# Antibody mutations against an IS150 InsJ-like helix-turn-helix protein

Target, an insertion element IS150 InsJ-like protein from Bacillaceae: MVKFTLEQKINGVKQYLSGVEGHRIIAERIGVHSSVFLNWIKQYELHGNEAFLKRYTNYSVQYKLDVLNYMNDNGTSINETAAIFNIPSPSRVREWLKAFDSGGIDALLFHHVSLLY

Starting antibody Fv: VH: EVQLQESGPSLVKPSQTLSLTCSVTGDSITGNTWSWIRKFPGNKLEYMGYIFNTGVAVYHPSLKSRISITRDTSKNQYYLQLNSVTTEDTATYYCASRSGDVWGAGTTVTVSS VL: DIVLTQSPATLSVTPGDSVSLSCRASQSVRSILHWYQQKSHESPRLLIKYAKYRESGIPSRFSGSGSGTDFTLSINSVETEDFGMYFCQQVLTSTHTFGGGTKLEIK

Predicted structure:
Amino acid sequence: MVKFTLEQKINGVKQYLSGVEGHRIIAERIGVHSSVFLNWIKQYELHGNEAFLKRYTNYSVQYKLDVLNYMNDNGTSINETAAIFNIPSPSRVREWLKAFDSGGIDALLFHHVSLLY
Amino acid sequence: EVQLQESGPSLVKPSQTLSLTCSVTGDSITGNTWSWIRKFPGNKLEYMGYIFNTGVAVYHPSLKSRISITRDTSKNQYYLQLNSVTTEDTATYYCASRSGDVWGAGTTVTVSS
Amino acid sequence: DIVLTQSPATLSVTPGDSVSLSCRASQSVRSILHWYQQKSHESPRLLIKYAKYRESGIPSRFSGSGSGTDFTLSINSVETEDFGMYFCQQVLTSTHTFGGGTKLEIK
Repeated sequence: MVKFTLEQKINGVKQYLSGVEGHRIIAERIGVHSSVFLNWIKQYELHGNEAFLKRYTNYSVQYKLDVLNYMNDNGTSINETAAIFNIPSPSRVREWLKAFDSGGIDALLFHHVSLLY
Repeated sequence: EVQLQESGPSLVKPSQTLSLTCSVTGDSITGNTWSWIRKFPGNKLEYMGYIFNTGVAVYHPSLKSRISITRDTSKNQYYLQLNSVTTEDTATYYCASRSGDVWGAGTTVTVSS
Repeated sequence: DIVLTQSPATLSVTPGDSVSLSCRASQSVRSILHWYQQKSHESPRLLIKYAKYRESGIPSRFSGSGSGTDFTLSINSVETEDFGMYFCQQVLTSTHTFGGGTKLEIK
């Protein structure tokens, strides 16, 4: 898996914000999928230079539920929600939503408890 | 060891803004989600709202028009503002971790002319 | 709008008795319910998380059960230090509603 440094992400977003080139061209040149690059742009617009710093990465069951409740209460998309909470991968939010929809929070609760063994 | 301490006025006049500070020691406020809860005379508890590790705040719908929860990460503090208070806002105010395992001692605020 | 109804409002017992406190939700909260104790002039103390998981340092005489809409906090052999207020709290929705409380008092 290709990792991108903080500087690479910020530089790419600043190239886009300069207004000279479209996001697809910049994403291709960097070697990142255009959908991922659009998420970087959104994160930077919301959080500035702090967008890509290491963040709270261990998510409790209650944190996941609180994020899903925010999404429902405010009508934000999965990608918007990930950007708002500075979650690096929108797929994490999608996974939480899927677990809640299919097995409810009780299924997530049992998974969290089993990690304590 | 995480500790929480509320501070602010004990007396506020009606129609004014109640402002409280929660000082957090023993952990960074960016590592958790933090709450404001109040206890009315008569032992009724009300969950007022909380602030995520990112600074996003969520409020109880009945308070949404007049509540604000904010933070200052450099001071490791988070704050409650409650606008346009009435005598019905007289309560003991607590800051607490979102999980409910750590609470401040509480500060009693009386709203009176 | 989830309403938590605690019963009884007051429970008078002699130390050594075993008791059960009820919390009923107006709609399912799954298992996403906590129990707190609050003694006079103290902050609330978390006892039970997620209906049945006792918090660290809580004596084993406290236990929780239930799911959906009906929840019970049980205290086996009440001690004098157990007297005070007991609250349930749903944390499934963003309102995090508390119940009205049950006062446990000496008979």

The site centers on the target helix bearing Gln62, Tyr63, Asp66 and Asn69. VH covers a hydrophobic patch around Tyr63 and Phe85, while VL lies over Leu65, Ile105 and Leu109. All complexes here are modeled, and every binding outcome is a prediction, not a measurement.

Antibody residues are labeled VH or VL and numbered sequentially along each chain; unlabeled residues belong to the target. Each mutant is built on and compared with the reference, the best design so far.

## The VL loops

VL I32L with VL L92I is predicted to be tolerated, with no gain. VL Leu32 keeps the Ile105 contact and adds Leu65, which VL position 92 gives up. VH Arg98 and VL Val91 lose contact with Gln62. The starting design remains the reference.

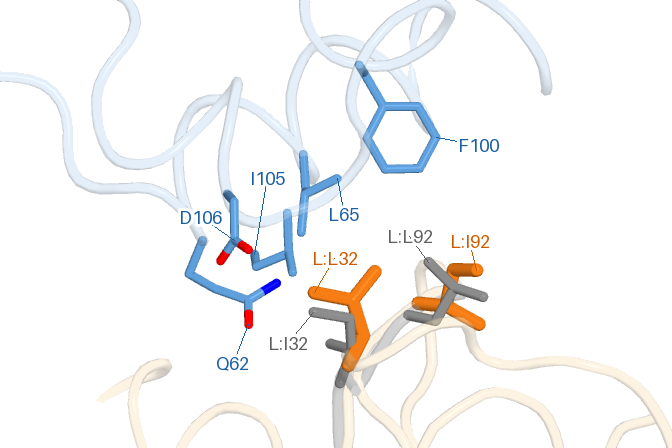
VL I32L and L92I near Leu65 and Ile105, with old side chains gray, new ones orange and target residues blue. The close-ups each come from a single predicted structure, whose polar contacts are dashed; a bond that most other predictions lack is treated as absent in the text.

VL S31R with VL Y50Q is expected to reduce affinity. VL Arg31 gains a salt bridge to Asp106, but VL Gln50 trades the tyrosine's Gln62 hydrogen bond and Leu109 packing for contact with Ile105. The new charge pair may not repay the loss of the ring.

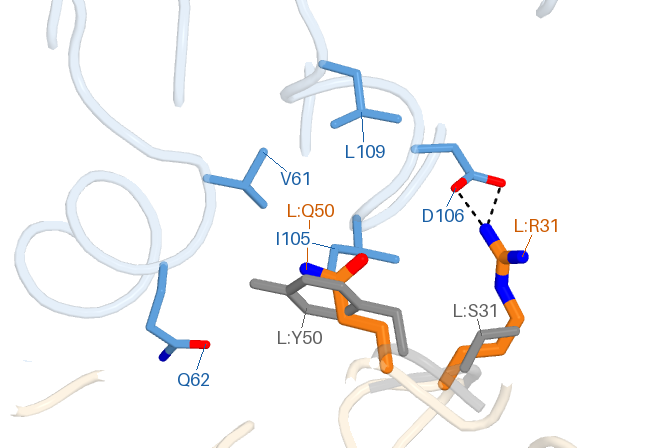
VL Y50Q and S31R with Gln62, Ile105, Asp106 and Leu109.

Combining VL T93S and VL H96Q is computed to be neutral. Either residue at VL position 93 only grazes Asn69, and VL Gln96 loses the histidine's marginal contacts with Gln62 and Asp66. Neither mutation is kept.

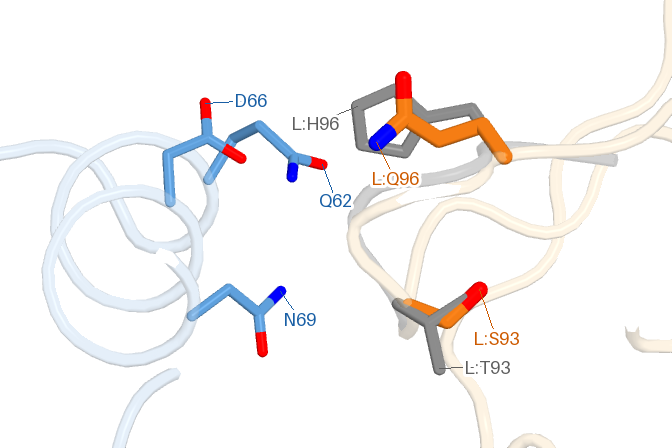
VL T93S and H96Q beside Gln62, Asp66 and Asn69.

## The Phe85 patch and the central helix

The mutant with VH T30I and VH T54V is predicted to bind better and becomes the reference. VH position 30 makes no steady contact before or after. VH Val54 meets Phe85 as threonine did, while VH Val56 loses that contact. A methyl in place of a hydroxyl may suit the aromatic neighbor, but the contacts do not establish the cause.

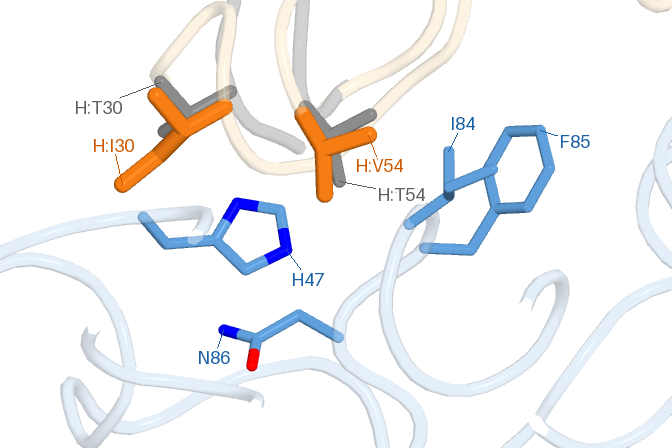
VH T54V and T30I with His47, Ile84 and Phe85.

Together, VH V54L, VH V58S and VL Y50V are predicted to be severely damaging. VH Leu54 retains Phe85, and VH Ser58 loses only a faint touch on Tyr70. VL Tyr50 rests against Val61 and Leu109 in the reference, whereas valine scarcely reaches Leu109. That lost cover plausibly outweighs new packing of VH Val56 against Ile84 and Phe85.

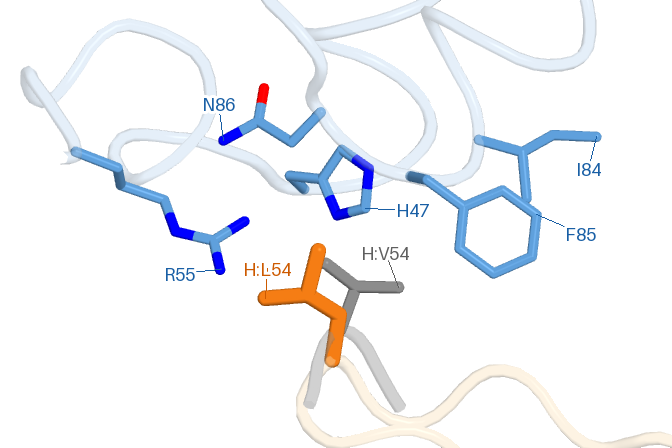
VH V54L near His47, Ile84 and Phe85.

The set VH R98K, VL R30L and VL Y53W is computed to be unfavorable. VH Lys98 preserves the Asp66 salt bridge but not the packing against Gln62. VL Leu30 cannot make the arginine's hydrogen bond to the Phe100 backbone, and neither ring at VL position 53 finds a steady partner. VH Tyr50 also leaves Asp66, and VL Tyr50 leaves Val61.

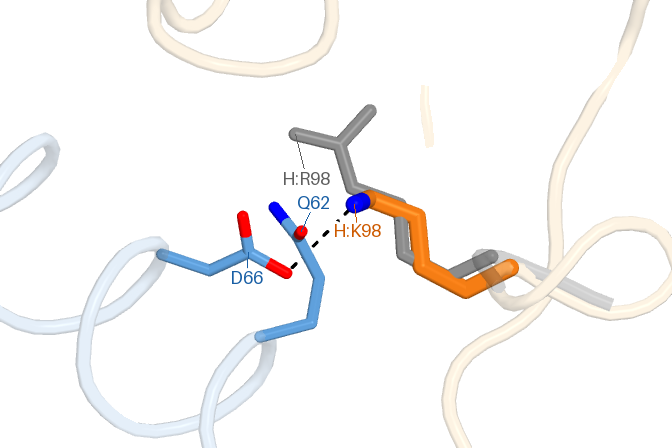
VH R98K beside Gln62 and Asp66.

VH F52K, VH V56L and VL Y53S are predicted to destabilize the complex greatly. VH Phe52 spans Tyr63, Asp66 and Phe85; lysine keeps only Phe85. The pose shifts, and VH Asn53 loses its hydrogen bond to Tyr63. VH Leu56 still meets Tyr70 and VL position 53 stays unengaged, so replacing the ring with a flexible, charged chain is the likeliest cause.

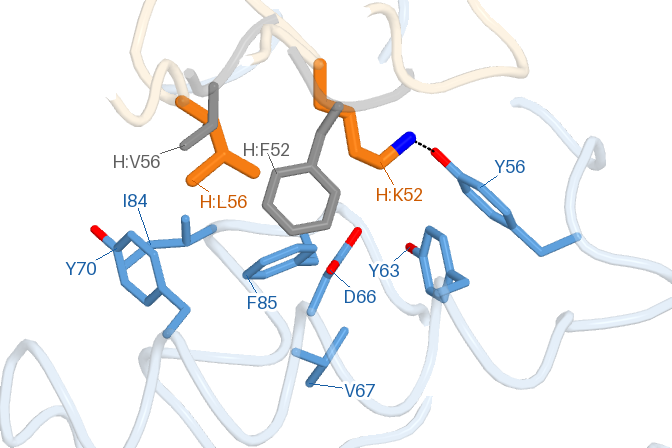
VH F52K and V56L with Tyr63, Asp66, Tyr70 and Phe85.

With VL Y50L and VL S94H, the antibody is predicted to bind worse. VL Leu50 holds Val61 but exchanges Leu109 for Ile105. VL His94 keeps the serine's hydrogen bond to Asp73 and adds contacts with Asn69 and the Tyr70 backbone, apparently without compensating for the tyrosine.

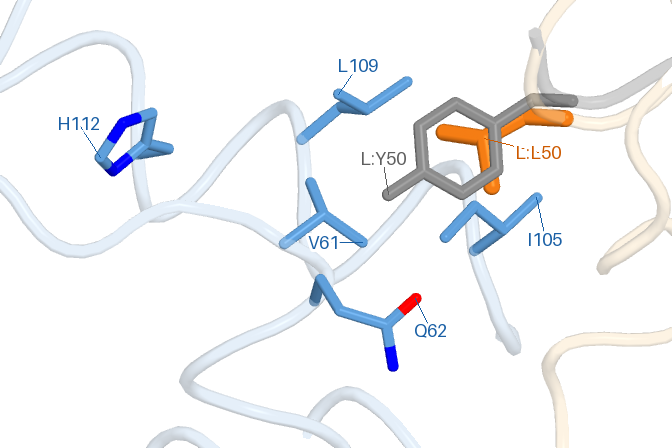
VL Y50L among Val61, Ile105 and Leu109.

VH V58P, VH R98Y and VL Y50T are expected to reduce affinity sharply. The model cannot place this mutant reliably, so its contacts are unknown. It gives up both the charge that pairs with Asp66 and the ring over Val61 and Leu109, and proline may strain the VH backbone.

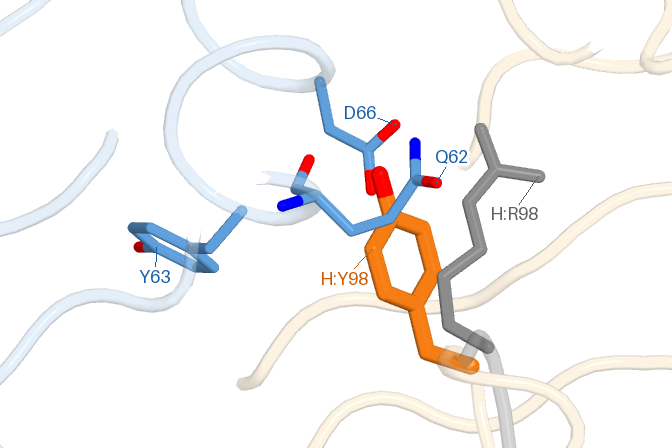
VH R98Y, laid onto the reference pose, near Gln62, Tyr63 and Asp66.

The combination of VH V54P, VH R98S and VL L92Y is computed to be unfavorable. VH Pro54 keeps Phe85 and adds His47, while VL Tyr92 repeats the leucine's contacts with Asn69 and Phe100. VH Ser98 loses Gln62 and the Asp66 salt bridge, although VL His96 now hydrogen bonds to Asp66. VL Arg30 also releases Phe100. Either polar loss could contribute.

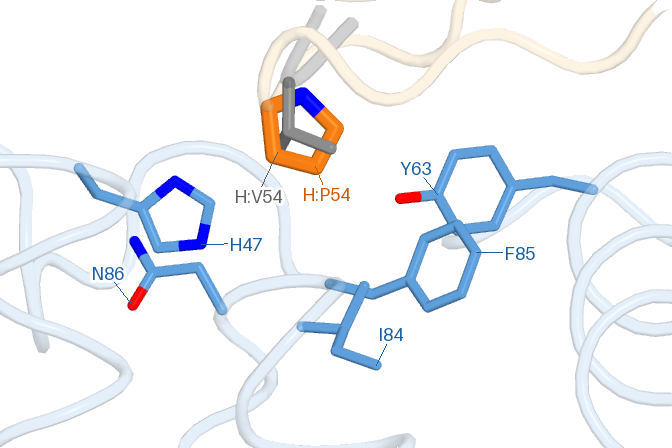
VH V54P near His47, Tyr63 and Phe85.

## The VH loops around Tyr63

VH I29T, VH G31Y and VH R98S are predicted to be advantageous, and this mutant becomes the reference. Where glycine made no steady contact, VH Tyr31 lies against Arg55, Tyr56, Tyr59 and Tyr63 and hydrogen bonds to the backbone of Arg55 and Tyr56. Its own backbone pairs with those of Asn58 and Ser60.

VH Ile30 now rests along Asn58, Tyr59 and Ser60, and VH Thr29 brushes Tyr56. VH Ser98 again forfeits the salt bridge. Engaging this target loop probably more than covers that loss, though no mutant isolates the tyrosine.

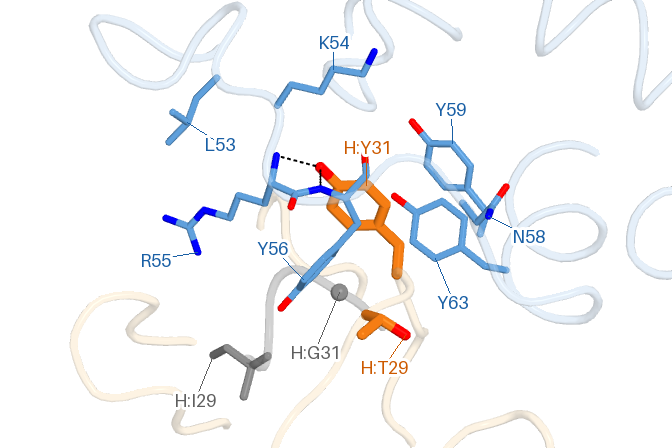
VH G31Y and I29T with Arg55, Tyr56, Tyr59 and Tyr63, the old binder laid onto the new pose.

Adding VH S98G and VH S99D is predicted to leave binding about the same. Both serines sit at the fringe of the target. VH Gly98 only skims Gln62, and VH Asp99 gains a hydrogen bond to its backbone, perhaps offset by the cost of shedding water from a charge. The reference stands.

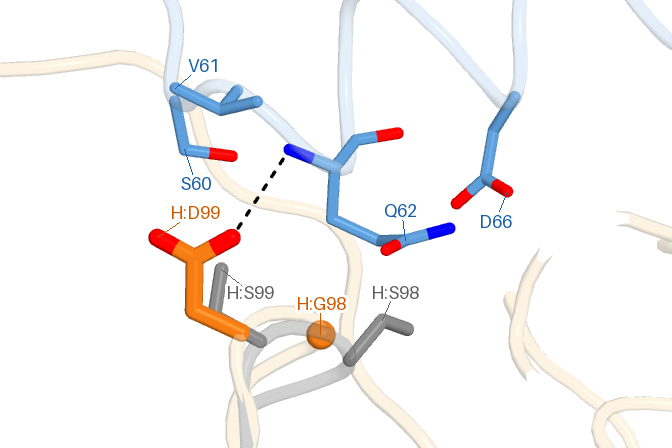
VH S99D and S98G beside Ser60, Gln62 and Asp66.

VH N32R, VH T33I and VH F52P are computed to be strongly unfavorable. VH Arg32 stays as peripheral as asparagine, and VH Ile33 lacks the hydroxyl that bonds to Asp66. VH Pro52 keeps Tyr63 and Phe85 but loses Asp66 and Val67. VH Asn53 also loses its Tyr63 hydrogen bond, and VH Val54 leaves His47 and Phe85, suggesting that proline disturbs the whole loop.

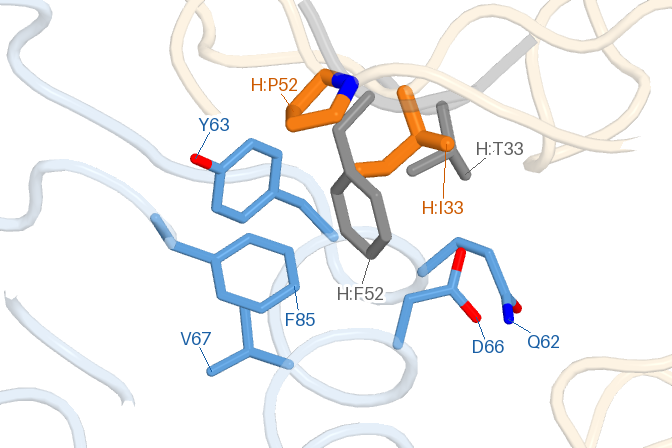
VH F52P and T33I with Tyr63, Asp66, Val67 and Phe85.

## The Leu65 and Ile105 face

Pairing VL Y50L with VL V91I is predicted to destabilize the complex. Here the tyrosine covers Val61, Ile105 and Leu109, while leucine reaches only Ile105. VL Ile91 still touches Gln62 but loses its backbone hydrogen bond there, and VH Ile30 comes off the target loop. The smaller side chain at VL position 50 again seems a poor substitute.

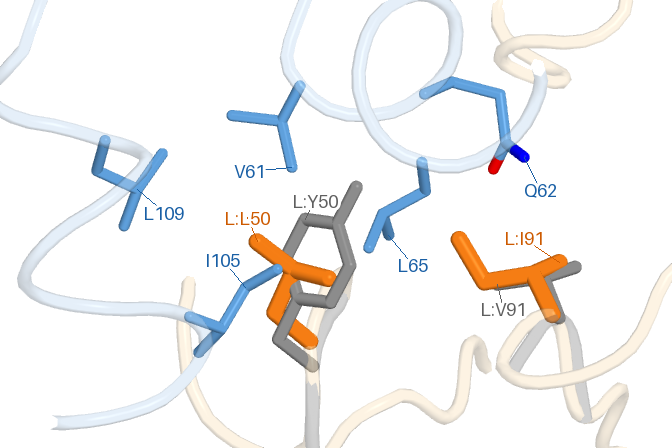
VL Y50L and V91I with Val61, Gln62, Ile105 and Leu109.

VL L92Y with VL T93S is expected to enhance affinity, giving a new reference. VL position 92 keeps its backbone hydrogen bond to Asn69, and VL position 93 still only grazes that residue. The contacts do not explain the gain. Each mutation appears earlier in a mutant that fails to improve, so context seems to matter.

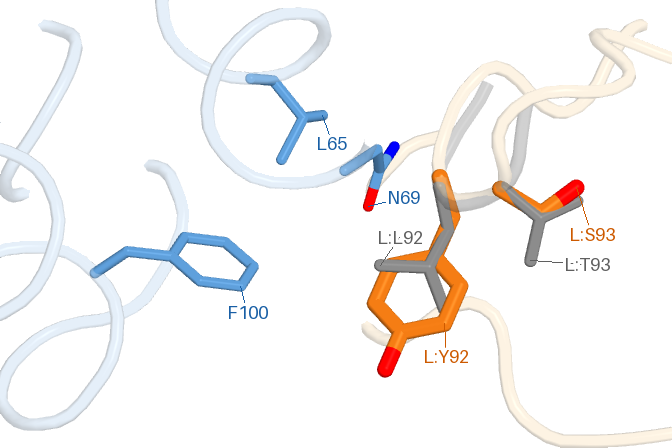
VL L92Y and T93S near Leu65, Asn69 and Phe100.

VH V56W with VL I32V is predicted to be tolerated without benefit, and is not kept. VL Val32 retains Leu65, Phe100 and Ile105. Despite its size, VH Trp56 loses Phe85 and hardly meets Tyr70. New polar contacts elsewhere, including a salt bridge from VL Lys52 to Asp106, may balance this.

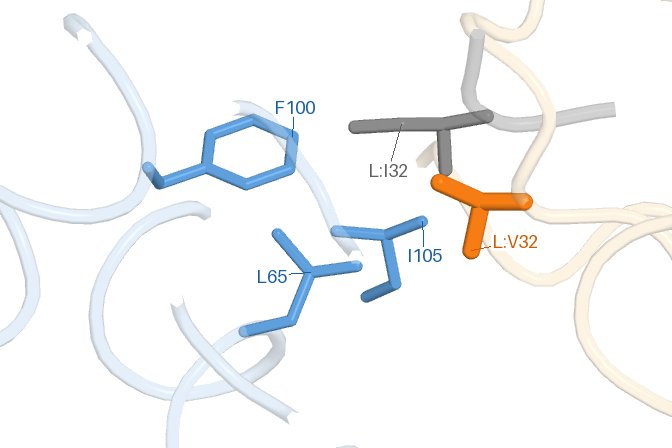
VL I32V against Leu65, Phe100 and Ile105.

## The assembled interface

The best design carries VH I29T, T30I, G31Y, T54V and R98S with VL L92Y and T93S. It is predicted to bind far better than the start, with a confidently modeled interface.

Its sequences: VH: EVQLQESGPSLVKPSQTLSLTCSVTGDSTIYNTWSWIRKFPGNKLEYMGYIFNVGVAVYHPSLKSRISITRDTSKNQYYLQLNSVTTEDTATYYCASSSGDVWGAGTTVTVSS VL: DIVLTQSPATLSVTPGDSVSLSCRASQSVRSILHWYQQKSHESPRLLIKYAKYRESGIPSRFSGSGSGTDFTLSINSVETEDFGMYFCQQVYSSTHTFGGGTKLEIK

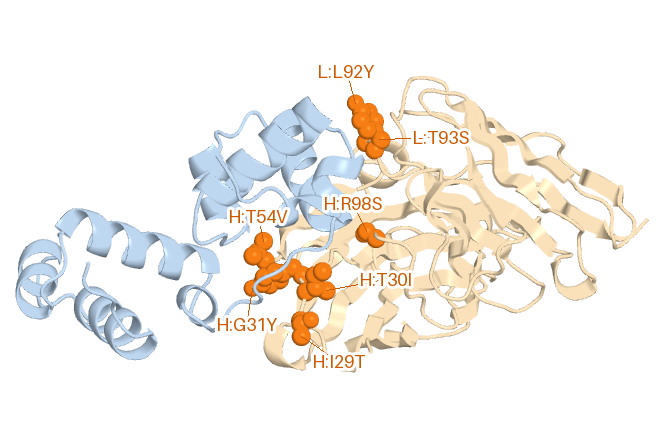
The whole final complex, with the target pale blue, the antibody pale orange and the changed side chains as orange spheres.

The predictions favor three aromatic anchors: VH Tyr31 against the Tyr56–Ser60 loop, VH Phe52 across Tyr63, Val67 and Phe85, and VL Tyr50 over Val61, Ile105 and Leu109. Compact hydrophobic side chains fill in around them at VH positions 30, 54 and 56 and VL position 32.

Polar groups supply the rest. VH Thr33 and VL His96 hydrogen bond to Asp66, VH Asn53 to Tyr63 and VL Ser94 to Asp73. The backbones of VL Val91 and VL Tyr92 hold Gln62 and Asn69, and framework VH Arg71 pairs with Glu50. The salt bridge from VH position 98 appears dispensable once the target loop is engaged.

The predictions argue chiefly against replacing VH Phe52 or VL Tyr50 with nonaromatic residues. Every such mutant fares worse, even with new contacts elsewhere, although each also carries other mutations.